The nanobody in these problems covers a surface of an EVE domain-containing protein that is built mostly from loops, with a little strand and helix. Tryptophan and valine side chains lie there among polar and charged ones. All structures and binding outcomes here are computed, and none has been tested by experiment.

Target: MSYWLVKSEPSVWSWDQQVAKGSKGEAWTGVRNYTARQNLVAMKKGELAFYYHSNEGKEIVGIAEIIKEAYPDPTDKTGKFVCVDIKAHKPFKTPVTLAAIKVDPKLAEMALVKQSRLSVQPVTPEEWKHICKLGGV

Starting nanobody: EVQLVESGGGLVQPGGSLRLSCAASDYTFEKSAIGWYRQAPGKGREFVAAISYDGRTYYADSVKGRFTISRDNSKNTVYLQMNSLRAEDTAVYYCAARFKGSGDDKYWGQGTQVTVSS

Residues are numbered sequentially along each chain, without an antibody numbering scheme. Every edit is in the binder, and each variant is compared with the running best, initially the starting nanobody.

Problem: What does R98I+F99Y+S102N, all in CDR3, do to binding?

Solution: It is predicted to weaken binding. Binder R98 forms a salt bridge with target E9, which isoleucine cannot do, while F99 rests on target G30 and T75 and S102 only grazes G30. The variant cannot be placed reliably, so its new contacts are unknown and no single edit can be blamed.

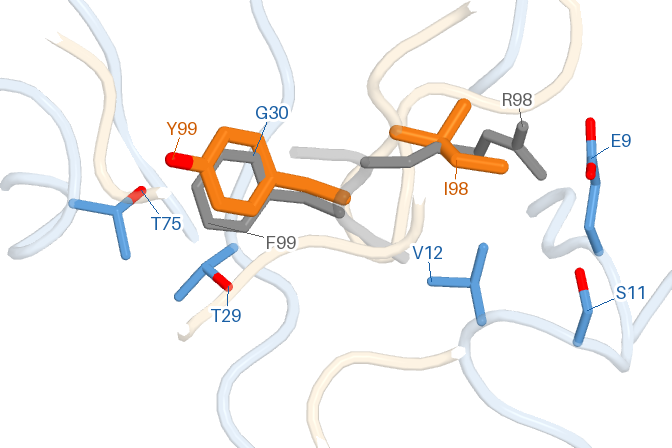
F99Y and R98I near target E9, V12, G30 and T75, with old side chains gray, new ones orange and target residues blue. Each close-up shows one of several predicted models, with close polar atoms joined by dashes; the text goes by what most predictions agree on, which may be fewer bonds.

Problem: How does K31G+Y53A+G103R, with an edit in each CDR, compare?

Solution: Weaker binding is predicted, again without a dependable pose. Alanine removes the binder ring that lies against target W13. Binder K31 has no steady contact to lose, and arginine adds bulk and charge where G103 skims target E9 and S119. Their separate effects are unresolved.

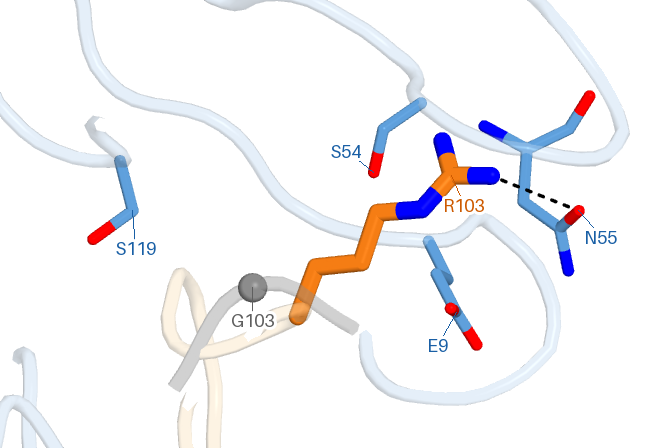
G103R near target E9, S54, N55 and S119.

Problem: What follows from A33W in CDR1 and two CDR3 edits, together A33W+K100P+G103Q?

Solution: Predicted binding is essentially unchanged. Proline gives up the salt bridge from binder K100 to target E26, but still lies against target W13 and W28, and its backbone hydrogen-bonds to target S8. Binder W33 and Q103 add hydrogen bonds to the backbone of target S11 and K7, respectively, while binder G101 loses its bond to target S119. Gains and losses may cancel, and the starting design stays.

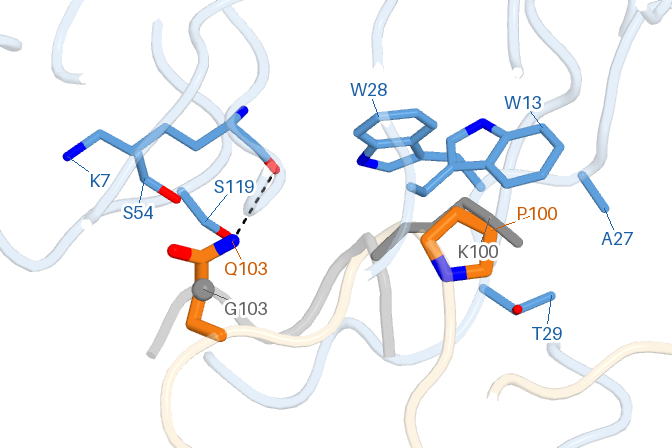
K100P and G103Q near target K7, W13, W28 and S119.

Problem: How does Y27N+K100W+D104Y, in CDR1 and CDR3, fare?

Solution: It is predicted to weaken binding greatly, and no trustworthy pose emerges. Binder Y27 no longer offers a ring to target T75, and tyrosine removes the charge of binder D104 beside target E9. Tryptophan may be too bulky for the place K100 occupies against target W13 and W28, though it is not tested alone.

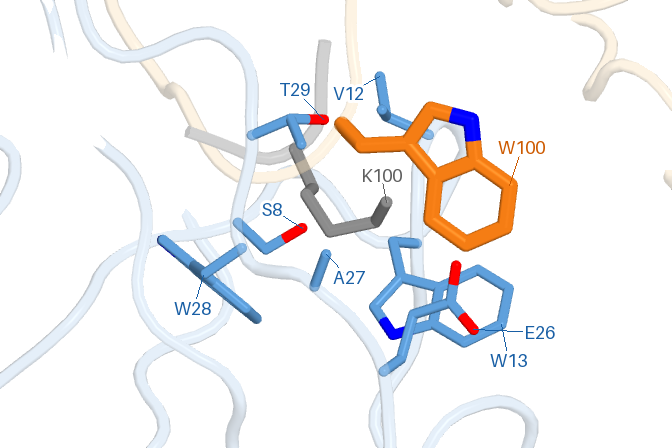
K100W near target W13, E26 and W28.

Problem: What about Y53L+K100E+D104V, in CDR2 and CDR3?

Solution: Binding is predicted to weaken sharply, with the binder's placement uncertain. Glutamate puts a negative charge where binder K100 pairs with target E26, so repulsion is plausible. Leucine also replaces the ring against target W13, and valine removes the acid near target E9, so the cause may be shared.

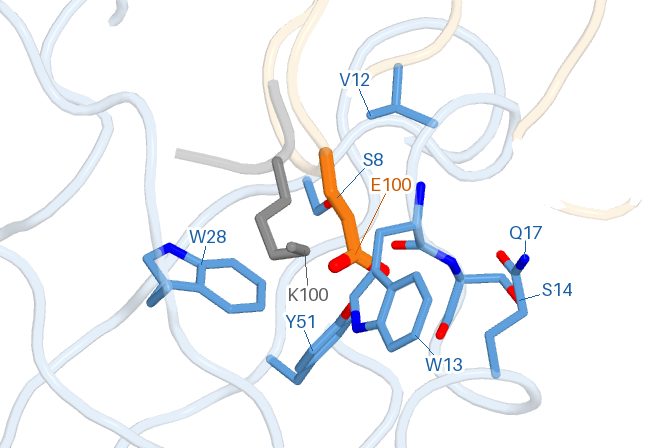
K100E, laid onto the earlier design's pose, near target V12, W13 and W28.

Problem: Does Y27T+F99H+S102D, in CDR1 and CDR3, alter binding?

Solution: The variant is predicted to weaken it. Binder Y27 and F99 both touch target T75, and both become smaller, while aspartate adds a charge near target G30. Reduced packing is a possible cause, but there is no reliable pose to check.

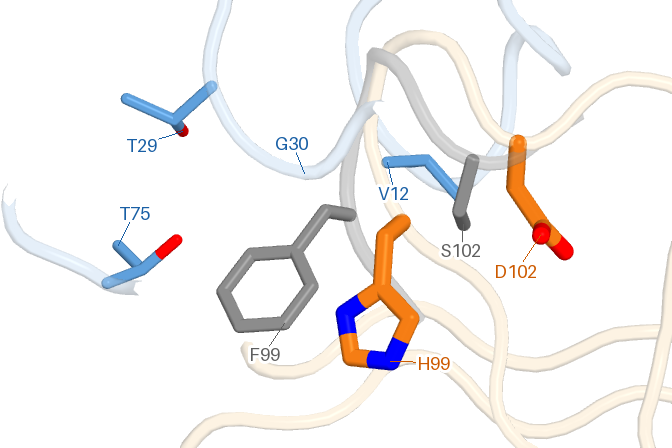
F99H and S102D near target T29, G30 and T75.

Problem: What does the single CDR3 edit R98E do?

Solution: On the starting design, it is predicted to weaken binding and leaves the pose unsettled. Binder R98 lies against target V12 and pairs with target E9, and glutamate turns that attraction into a meeting of like charges. This binder may depend on the pairing, although that need not hold with different neighbouring residues.

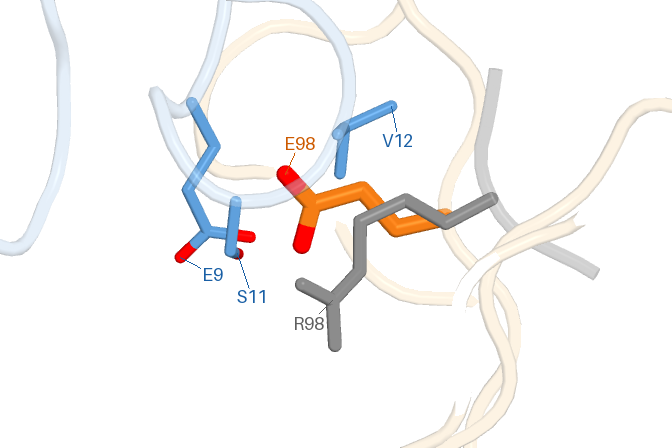
R98E near target E9, S11 and V12.

Problem: And K100G alone, also in CDR3?

Solution: Predicted binding weakens, with no convincing pose. Glycine removes both the salt bridge to target E26 and the carbon chain against target W13 and W28, and it makes the loop more flexible. Since the proline variant holds level without the charge, packing against the tryptophans may matter most, though that variant has other edits too.

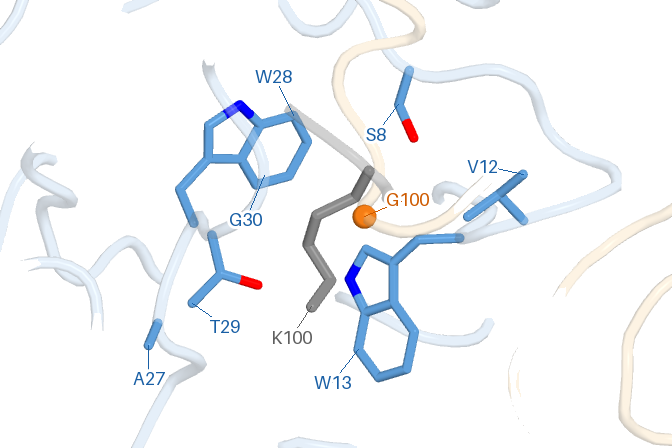
K100G near target V12, W13 and W28.

Problem: How does K31Y+R56T+F99Y, spread across the CDRs, compare?

Solution: It is predicted to strengthen binding and becomes the running best. Binder Y31 settles against target P74 and T75, where lysine makes no steady contact; a flat ring suits a proline surface. Binder T56 hydrogen-bonds to target Q17, which arginine hardly reaches, and binder S52 and Y58 now bond to Q17 too. Binder Y99 stays on target G30. The new packing and hydrogen bonds probably contribute, but the credit cannot be divided.

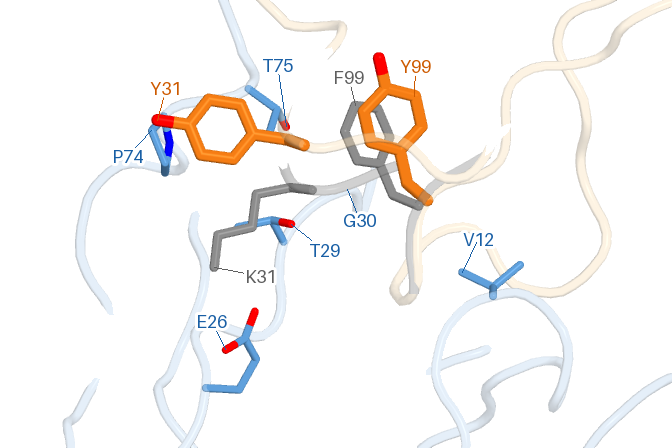
F99Y and K31Y near target G30, P74 and T75.

Problem: What happens with G103R+D104R+K106R, all in CDR3?

Solution: It is predicted to weaken binding. Binder R104 gains salt bridges to target E9 and E56, but gives up aspartate's hydrogen bond to target S54. Binder R103 approaches the like-charged target R117, and R106 lacks lysine's pairing with E9. Binder D105 also loses its salt bridge to target R117, and G101 its backbone bond to target T29. These disruptions seem to outweigh the new pairings.

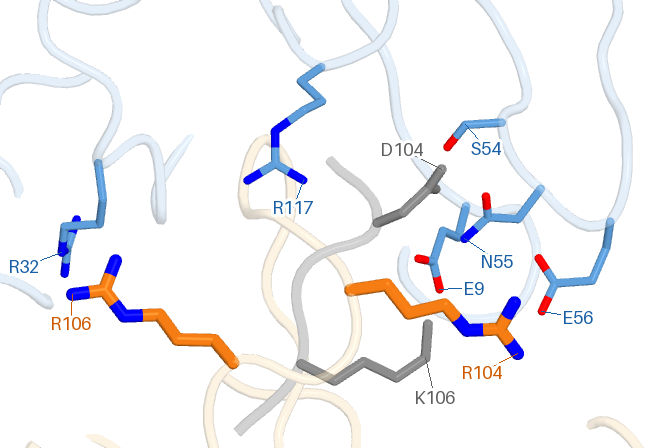
D104R and K106R near target E9, R32, E56 and R117.

Problem: What is the effect of I34M+Y53T+Y58K, in CDR1 and CDR2?

Solution: Stronger binding is predicted, and all three edits are carried forward. Binder K58 trades tyrosine's hydrogen bonds to target P10 and Q17 for a salt bridge with target E56, while remaining against target S11. Binder T53 only brushes target W13, so a ring there is evidently dispensable in this setting. Binder M34, like isoleucine, has no steady contact, and Y31 extends to target T29. The salt bridge is a plausible contributor, though it is not isolated.

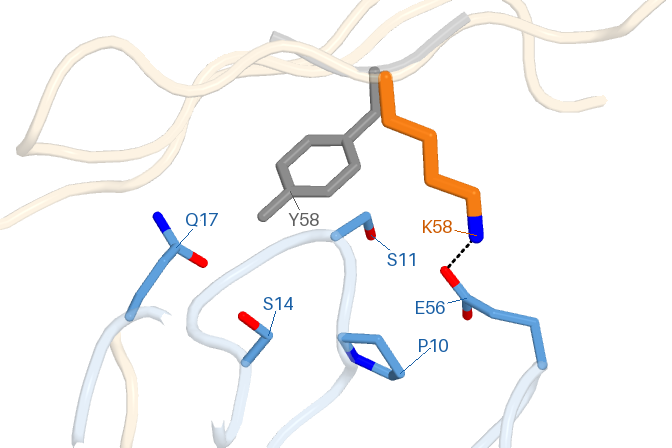
Y58K near target P10, S11, Q17 and E56.

Problem: How does Y31W+D54F+D105S, with an edit in each CDR, perform?

Solution: It is predicted to weaken binding substantially. Binder W31 keeps tyrosine's partners, and D105 has little contact for serine to lose. Binder F54 packs against target W13, Q17 and K21 but cannot make aspartate's hydrogen bond to Q17. The bonds from binder T56 to target Q17 and from binder S52 to the target V12 backbone also vanish, suggesting that hydrophobic bulk disrupts this polar cluster.

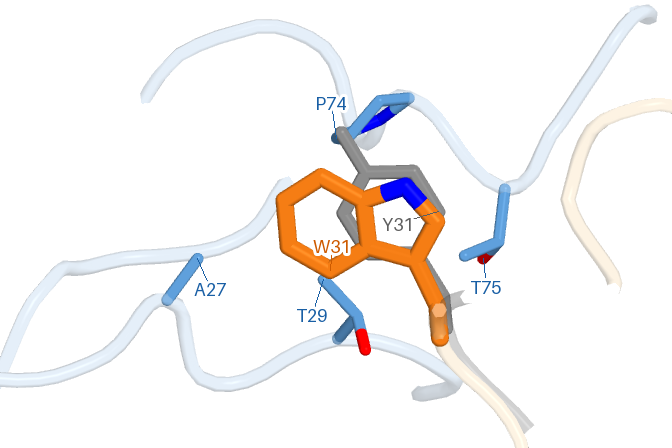
Y31W near target T29, P74 and T75.

Problem: What results from Y31F+S52A+R98N, again one edit per CDR?

Solution: The prediction is for weaker binding. Alanine lacks the hydroxyl that links binder S52 to target Q17 and the V12 backbone. Binder F31 keeps target P74 and T75 but loses T29, and binder N98 keeps target V12 but loses E9. The salt bridge from binder K58 to target E56 also goes. The missing hydrogen bonds are a reasonable suspect among several.

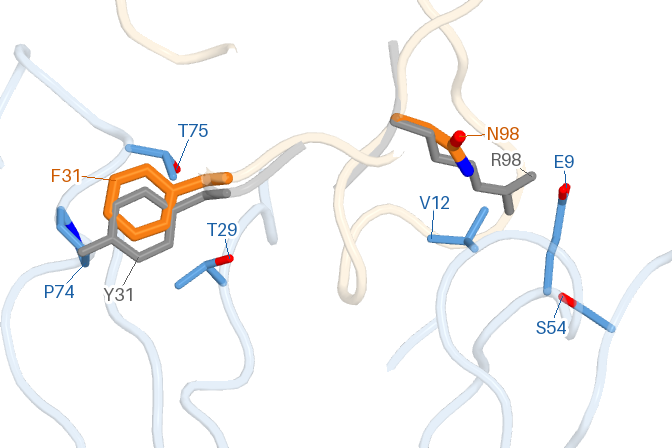
Y31F and R98N near target E9, V12, T29, P74 and T75.

Problem: What does R98E alone do on the present running best?

Solution: This time it is predicted to strengthen binding, and it is kept. Binder E98 still rests on target V12, but a like charge now sits near target E9 in place of the salt bridge, so the contacts do not explain the gain. Binder K106, which pairs with E9, might make the swap tolerable. The same edit has opposite predicted effects in two backgrounds.

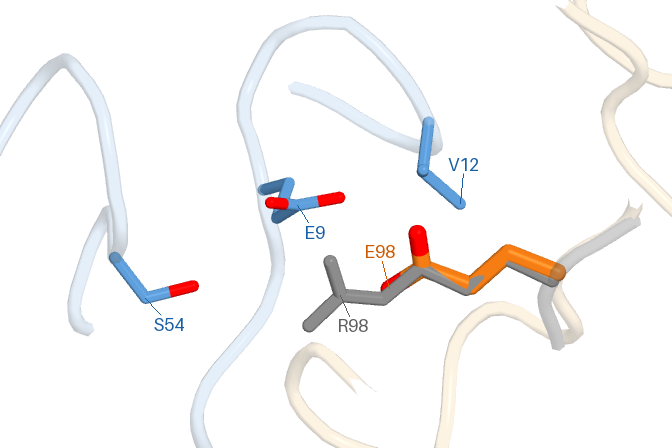
R98E near target E9, V12 and S54.

Problem: How does S52T+D54L+T56S, all in CDR2, compare?

Solution: It is predicted to weaken binding severely. All three binder positions lose their hydrogen bonds to target Q17, and position 52 also loses its bond to the target V12 backbone. Binder L54 keeps only the packing on target W13. Threonine and serine still carry hydroxyls, so precise geometry seems to matter as well as polarity.

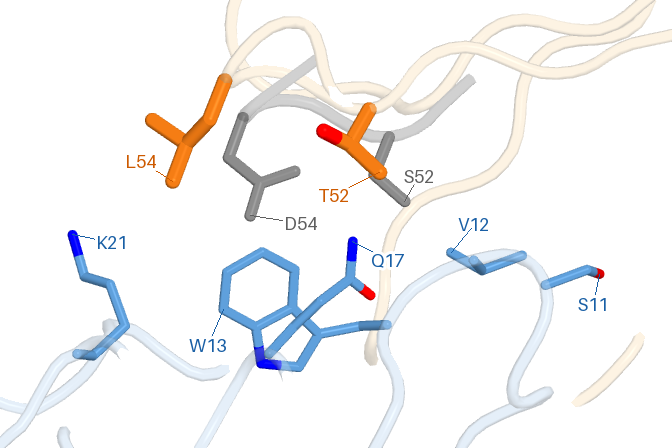
S52T and D54L near target V12, W13 and Q17.

The overall best carries K31Y+I34M+Y53T+R56T+Y58K+R98E+F99Y. It has a confidently modelled interface and is predicted to bind far more strongly than the starting nanobody.

Final nanobody: EVQLVESGGGLVQPGGSLRLSCAASDYTFEYSAMGWYRQAPGKGREFVAAISTDGTTKYADSVKGRFTISRDNSKNTVYLQMNSLRAEDTAVYYCAAEYKGSGDDKYWGQGTQVTVSS

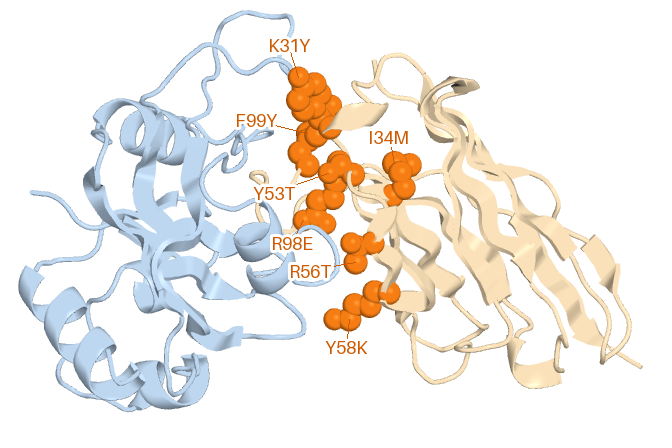
The final complex, with the target pale blue, the binder pale orange and side chains that differ from the start as orange spheres.

The predictions favor small polar side chains around target Q17, supplied by binder S52, D54 and T56. They also favor aromatic rings at binder 31 and 99 over target T29, G30, P74 and T75, and a side chain at binder 100 that fits against target W13 and W28, with lysine also reaching target E26. In the best model, binder K58, D105 and K106 pair with target E56, R117 and E9, respectively, and binder G101 bonds backbone to backbone with target T29.

The predictions disfavor glycine at binder 100 and, on evidence from combined edits, tryptophan or glutamate there, hydrophobic replacements at binder 54 and crowding CDR3 with arginines. The preferred charge at binder 98 depends on the rest of the design, with glutamate favored in the final setting, so that position needs rechecking whenever the loops change.